Nanobody design against a DUF6504 domain protein

The binder, a nanobody, covered a patch of strands and an adjoining loop on a DUF6504 domain-containing protein from an unclassified Austwickia. This surface mixed small hydrophobic side chains with charged ones. All structures and binding outcomes here were computed predictions, not measurements.

Target sequence: MRCMNEPIAVVLDEDVPVAFTWRGRSYVVREVLDHWRERRAWWRTALEAGDLVAEDLEERVWRVAASPGRALATGVYDLGRSRAWRLVRIAD

Starting nanobody: QVQLVESGGGSAQPGGSLRLSCAVSGSINSFSILGWFRQAPGKQRELVARIYSIDGYTNYADSVKGRFTISRDNGWNTVYLQSNSLKPEDSAVYYCNVLDINVAGARLYKYWGQGTQVTVSS

Co-folded model of the target and the binder:
């Protein structure tokens, strides 16, 4: 998995991701593979400095198989949500 | 607006076949997802099959895999469900569904047909 921290826009169907846009490219979700909560790695330093509240340091992560279509390959993407959606990781 | 009208339901014997059709009126986005769901009495509505308008990729519920085939015409005006080797467990109201997805605008519109009854004798 390759770590990222980039903004995305996510389309939800009953709170489940069905599509997203990343770097101007649209992706359709073909499968939700897993879903969990995760602590953001940088939060300990920021929390020790008093900059952040605890809820800013956790994300709901959705691992999805998604494709831009048009013969392009399906990839695996970890979509994280705290106050905003971010692309957290990309599988090789 | 998208409107969906199902047809092709009816009665079948076990091992028989039916072809369901869904007439799709209106325009859909290229990332939209079209599909068939079914609901038997006393049960929750369940996914049967879906097809992705961007590239024609399909997937199926395990209970119908190898027996049912989702397809479409070239213009996406009609979506089909070819239902072979029918079993009494396949008896349900079958609904056509469209998730019309505008990914750039982060918007989703969900459309349902009125349903068509499939009855497989026991």
């Amino acid at each position: 998995m390759r770590c990222m921290n980039e903004p995305i826009a996510v389309v939800l169907d009953e709170d489940v991701p069905v599509a997203f846009t990343w770097r101007g490219r649209s992706y359709v979700v073909r499968e939700v593979l897993d879903h969990w909560r995760e602590r953001r790695a940088w939060w300990r330093t920021a929390l020790e400095a008093g900059d952040l509240v605890a809820e800013d340091l956790e994300e709901r992560v959705w691992r999805v198989a998604a494709s831009p279509g048009r013969a392009l390959a399906t990839g695996v993407y970890d979509l994280g949500r705290s106050r905003a959606w971010r692309l957290v990781r990309i599988a090789d | 607006q998208v409107q969906l009208v199902e047809s092709g339901g009816g009665s079948a014997q076990p091992g028989g076949s039916l072809r369901l059709s869904c007439a799709v009126s209106g325009s859909i986005n290229s990332f939209s997802i079209l599909g068939w769901f079914r609901q038997a009495p006393g049960k929750q509505r369940e996914l049967v099959a879906r097809i992705y308008s961007i590239d024609g990729y399909t997937n199926y519920a395990d209970s119908v895999k190898g027996r049912f085939t989702i397809s479409r015409d070239n213009g996406w005006n009609t979506v089909y469900l070819q239902s072979n080797s029918l079993k009494p467990e396949d008896s349900a109201v079958y609904y056509c569904n469209v998730l019309d997805i505008n990914v750039a605008g982060a918007r989703l519109y969900k459309y349902w047909g009125q349903g068509t009854q499939v009855t497989v004798s026991s």

Residues are numbered sequentially along each chain, without an antibody scheme. Initially, the binder's CDR1 and CDR2 lay over the target's Val28, Arg30 and the loop around Gly69, while CDR3 reached Val11, Asp13 and Phe20. Each step edited the incumbent, the best design so far.

The first step, I54E+N59W, brought a large decrease in predicted binding. In CDR2, Ile54 had rested on the target's Gly69 and Arg70, while Asn59 grazed Arg30. The variant had no reliable pose, so neither the new charge nor the bulky indole could be singled out. The starting design stayed.

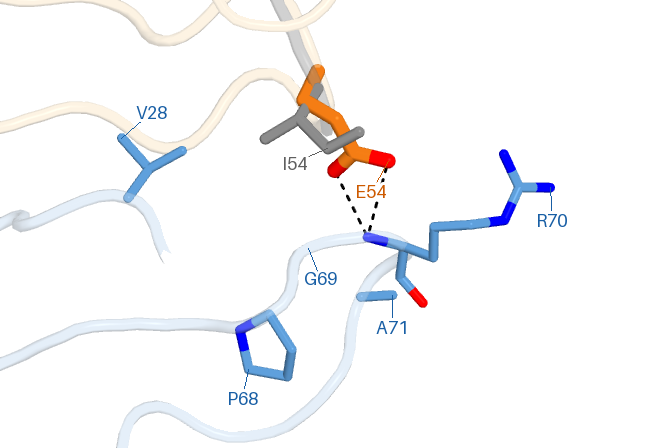
I54E near the target's Pro68, Gly69 and Arg70, with the old side chain gray, the new one orange and target residues blue. Throughout, dashed lines are the polar contacts of just the one model drawn; a bond that most other predictions lack is treated as absent in the text.

With Y52F, modelled engagement with the target intensified. This CDR2 ring still lay against the target's Val28 and Arg30, but without its hydroxyl it lost the hydrogen bonds to the Val29 and Arg30 backbone. The binder's Arg50 now bonded to the Arg30 backbone, and its Phe31 left Pro68. Ring packing apparently mattered more than the hydroxyl. This became the incumbent.

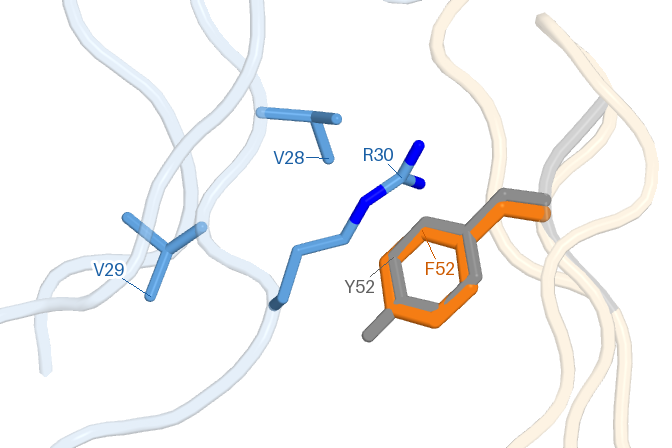
Y52F with the target's Val28, Val29 and Arg30.

In the N102R+V103I variant, predicted binding was about as strong as the incumbent's. In CDR3, Asn102 had only brushed the target's Val11, and arginine found no lasting partner. Ile103 kept valine's contacts with the target's Ala19 and Ser26 but missed Phe20. Neither edit was kept.

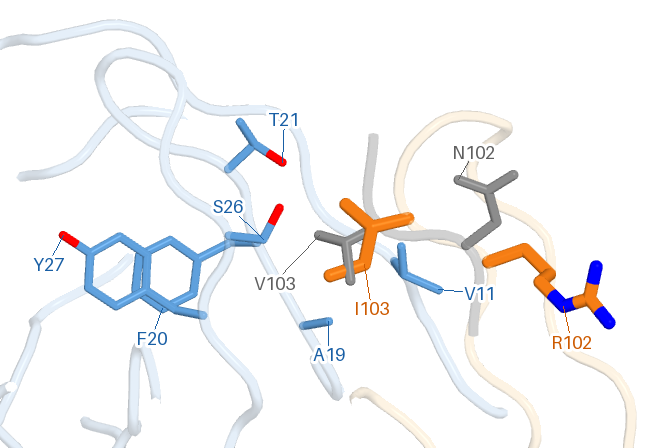
V103I and N102R near the target's Val11, Ala19, Phe20 and Ser26.

Through F31V+L108M, expected affinity fell. In CDR1, Phe31 had spanned the target's Ser26 and Val28, whereas the shorter valine reached only Val28. In CDR3, Met108 added the target's Val11 to leucine's contact with Asp13, and the binder's Val103 picked up Thr21. Lost reach at position 31 may have outweighed these gains. The incumbent stood.

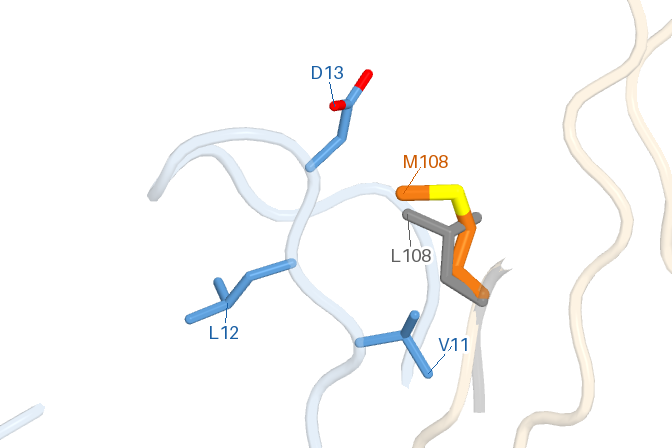
L108M with the target's Val11, Leu12 and Asp13.

For I54L+D55Y+L108I, the predicted change was a large decrease. The binder adopted a different pose. Leu54 sat on the target's Arg30 and Glu31 instead of Gly69, and Ile108 on Val11 instead of Asp13. Tyr55 gave up aspartate's salt bridge to Arg30 for packing on Glu31 and Leu33 and a backbone hydrogen bond to Glu31. Losing that charge pair plausibly helped unseat CDR2. The edits were dropped.

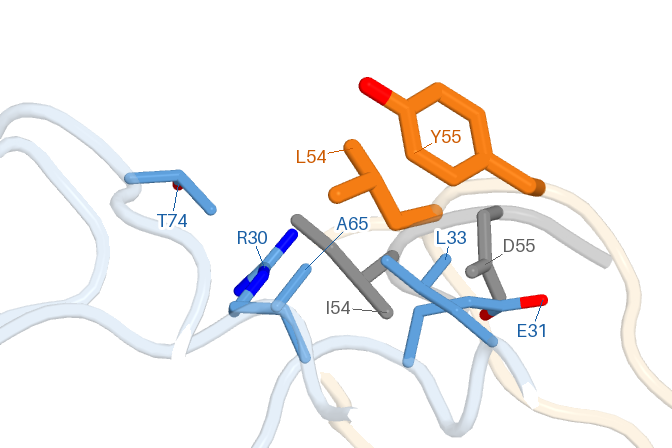
I54L and D55Y near the target's Arg30, Glu31 and Leu33, with the old binder laid onto the new pose.

The F31L+N59P variant was predicted to engage the target more firmly. Leu31 covered the target's Ser26 and Val28, as phenylalanine had, while Pro59 lost asparagine's faint touch on Arg30. The binder's Ile54 gained Val28, Ser67 and Pro68, although Arg50 lost its hydrogen bond and Val103 left Ala19 and Phe20. Either edit might have let CDR2 settle more snugly. Both entered the incumbent.

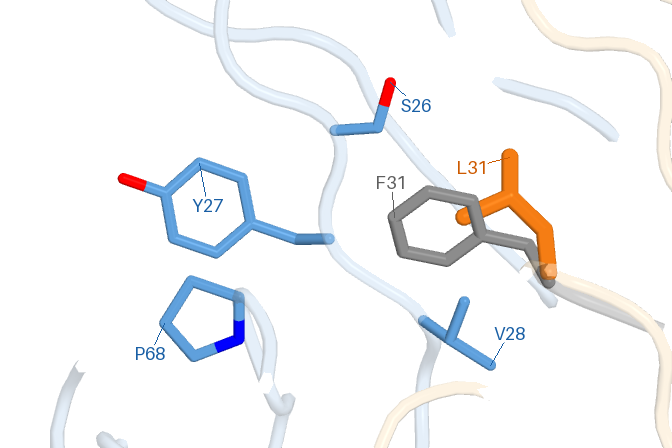
F31L with the target's Ser26, Tyr27, Val28 and Pro68.

With Y57G+L99F+V103I, the modelled bond was stronger than the incumbent's. Glycine gave up most of Tyr57's packing on the target's Arg30, and Phe99 in CDR3 just reached Asp13, where leucine had no steady contact. Ile103 lay on Phe20 rather than valine's Val11 and Thr21, and the binder's Lys110 lost its salt bridge to Glu14. These contacts did not clearly explain the gain, and V103I had earlier been part of a neutral pair. All three edits were carried forward.

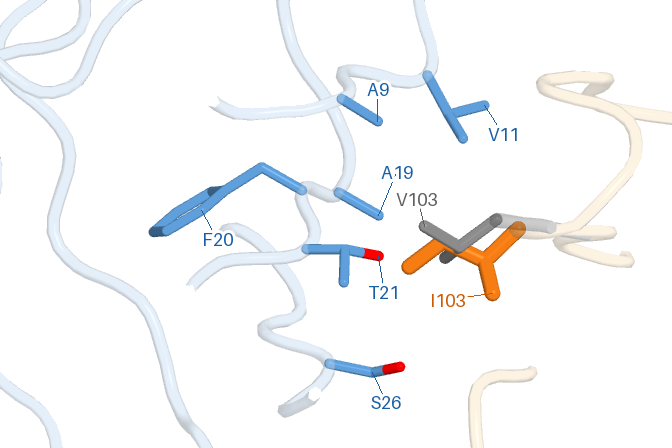
V103I near the target's Val11, Ala19, Phe20 and Thr21.

After I54Q+I103P, predicted affinity fell sharply. Gln54 made hydrogen bonds to the target's Arg30 and the Ser67 backbone but lost isoleucine's contact with Pro68. Pro103 left Phe20 and only skimmed Val11, Thr21 and Ser26. The binder's Leu31 also lost Ser26, and Asp55 its hydrogen bond to Ser67. New polar bonds seemingly could not replace hydrophobic packing, and the incumbent remained.

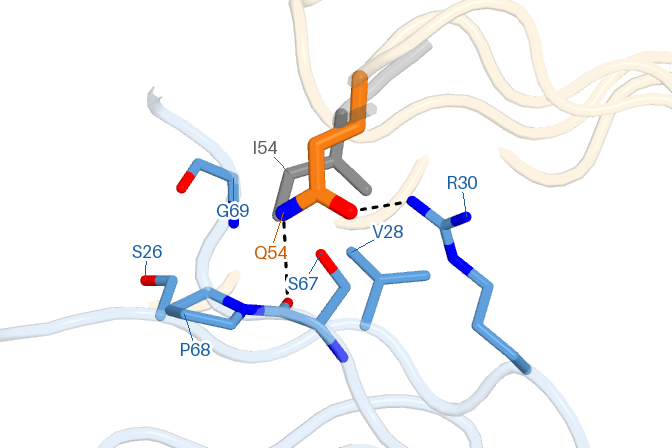
I54Q among the target's Val28, Arg30, Ser67, Pro68 and Gly69.

L31I gave a decrease in computed binding. Leucine had sat firmly against the target's Ser26 and Val28, but its isomer hardly reached either, and a new contact between the binder's Lys110 and Asp13 did not compensate. Like valine, isoleucine branches next to the backbone, a shape that probably suited this site poorly. Leu31 stayed.

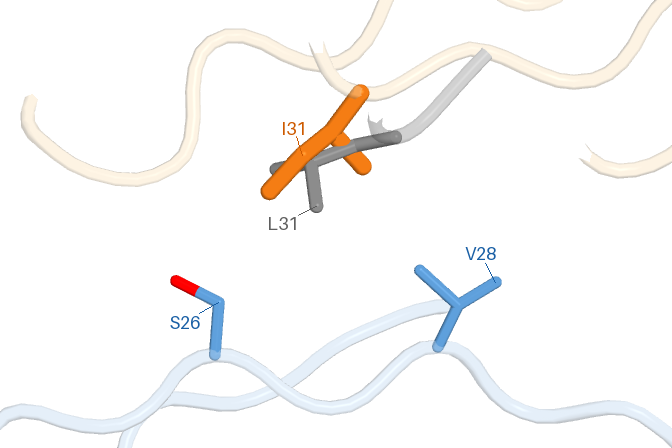
L31I with the target's Ser26 and Val28.

Under F52Y+I54E+G57E, predicted engagement faded greatly. Tyr52 packed as phenylalanine had, and Glu57 formed a salt bridge with the target's Arg30. Glu54, however, kept only Gly69, losing Val28, Ser67 and Pro68. The binder's Leu31, Ile33 and Asp55 also lost contacts. A carboxylate was probably costly on that largely nonpolar patch, though the undoing of Y52F may have contributed. Nothing was kept.

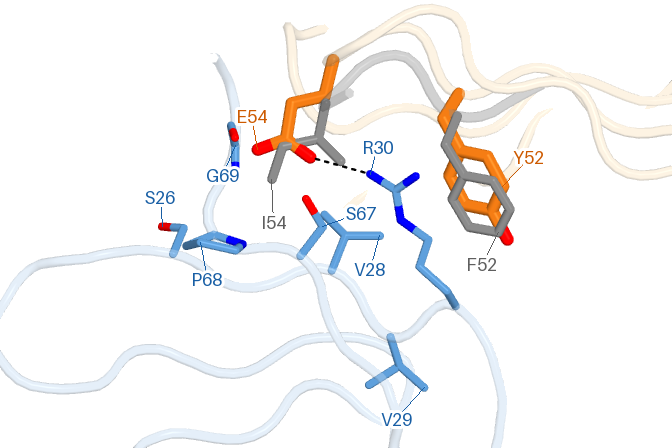
I54E and F52Y near the target's Val28, Arg30, Ser67 and Gly69.

In the K110A variant, the expected bond was far weaker than the incumbent's. Lys110 in CDR3 had formed a salt bridge with the target's Asp13, whereas the short, neutral alanine made no lasting contact. A new backbone hydrogen bond from the binder's Asp55 to Arg70 did not make up for it. This lone edit suggested that the charge pair anchored CDR3, and lysine was retained.

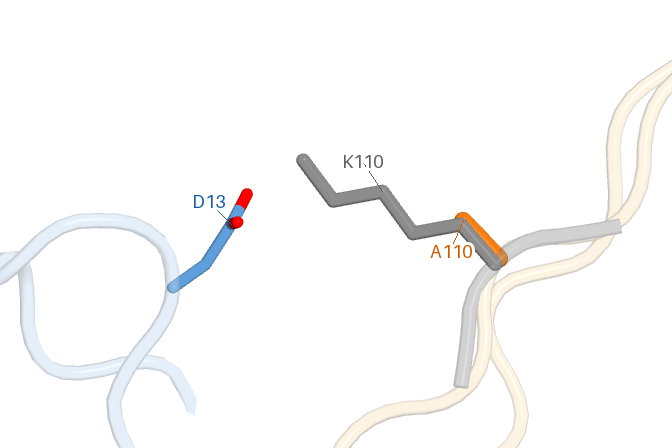
K110A with the target's Asp13.

Through G56L+R107P, modelled affinity dropped steeply. Gly56 in CDR2 had only grazed the target's Arg70, and Arg107 in CDR3 its Val11. No trustworthy pose emerged. Replacing glycine and introducing proline both restrict a backbone, so altered loop shape was a possible cause. The incumbent held.

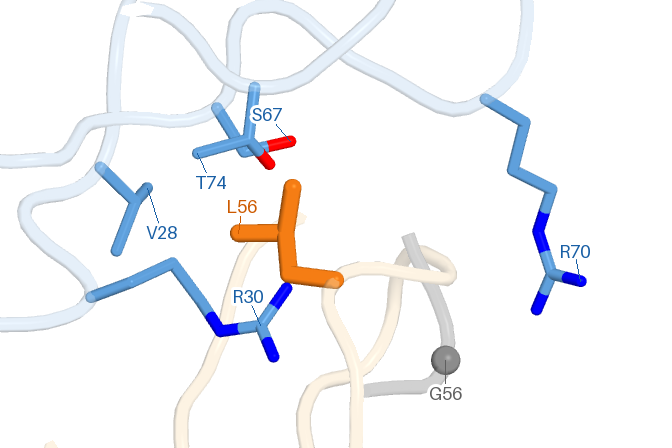
G56L near the target's Arg30, Ser67 and Arg70, with the variant laid onto the earlier design's pose.

For F52H+I54F, the prediction was a large decrease in binding. Phe52 and Ile54 had shared the target's Val28, while reaching Arg30 and the Ser67 to Gly69 stretch respectively. The variant could not be placed with confidence. A more polar ring beside a bulkier neighbour may have spoiled that fit, and both edits were discarded.

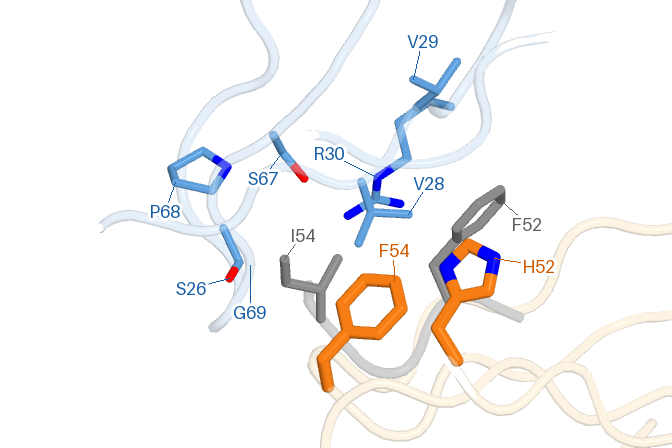
I54F and F52H near the target's Val28, Arg30, Pro68 and Gly69.

The I33L+G57D variant's computed engagement weakened greatly. In CDR1, Leu33 barely met the target's Val28, on which isoleucine had packed. Asp57, like glycine, only brushed Arg30 and formed no salt bridge. The binder's Ile54 came away from Val28, Ser67 and Pro68, suggesting that one or both edits loosened the hydrophobic cluster. The incumbent was unchanged.

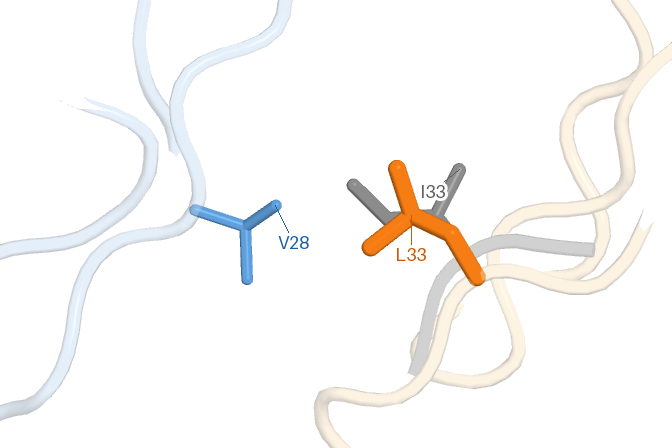
I33L with the target's Val28.

With S53W, predicted binding was weaker than the incumbent's. Ser53 in CDR2 had lightly touched the target's Arg70, while tryptophan found no steady partner, and the binder's Asp55 gained a backbone hydrogen bond to Arg70. The contacts left the decline unexplained. Serine stayed.

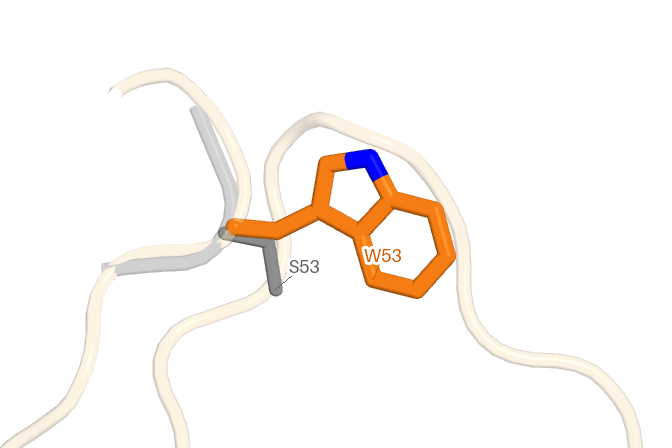
S53W, with no target residue close enough to be drawn.

Through G57H+F99Y, expected affinity held about steady. His57 packed on and hydrogen-bonded to the target's Arg30, and Tyr99 hydrogen-bonded to Asp13, where both predecessors had barely made contact. Such bonds may only have replaced those these groups made with water. The edits were not adopted.

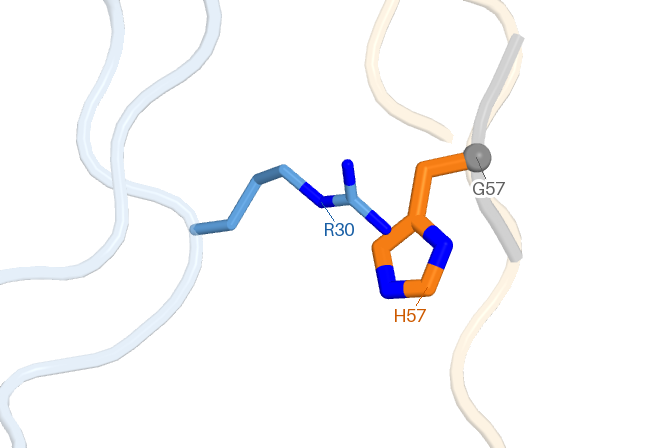
G57H with the target's Arg30.

The best design overall carried F31L+Y52F+Y57G+N59P+L99F+V103I. It was predicted to bind far better than the start, with a confidently modelled interface.

Final nanobody: QVQLVESGGGSAQPGGSLRLSCAVSGSINSLSILGWFRQAPGKQRELVARIFSIDGGTPYADSVKGRFTISRDNGWNTVYLQSNSLKPEDSAVYYCNVFDINIAGARLYKYWGQGTQVTVSS

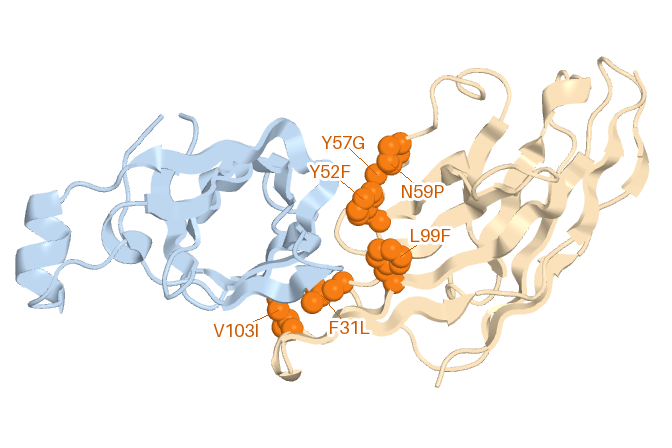
The final complex, with the target pale blue, the binder pale orange and side chains that differ from the start as orange spheres.

The predictions favored a hydrophobic cluster around the target's Val28, built from the binder's Leu31, Ile33, Phe52 and Ile54. Single edits supported leucine over isoleucine at 31 and phenylalanine over tyrosine at 52. Ile54 also covered the target's Ser67 to Gly69, and every variant replacing it fared far worse, though always alongside other edits. In CDR3, aliphatic side chains completed the packing, with Ile101 on the target's Val11, Ala19 and Val28, Ile103 on Phe20, and Leu108 against Asp13.

Complementary charges flanked this core. The binder's Lys110 paired with the target's Asp13, a role tested directly, and its Asp55 paired with Arg30 while hydrogen-bonding to Ser67. The framework's Arg72 remained near the target's Arg70, an untested pairing of like charges.

The models argued against removing the charge at binder position 110, placing tryptophan at 53 or branching next to the backbone at 31. Less directly, they disfavored losing Asp55, polar or bulky residues at 54, and proline at 103 or 107. Extra hydrogen bonds from positions 57 and 99 brought no predicted gain over keeping the snug packing and its flanking salt bridges.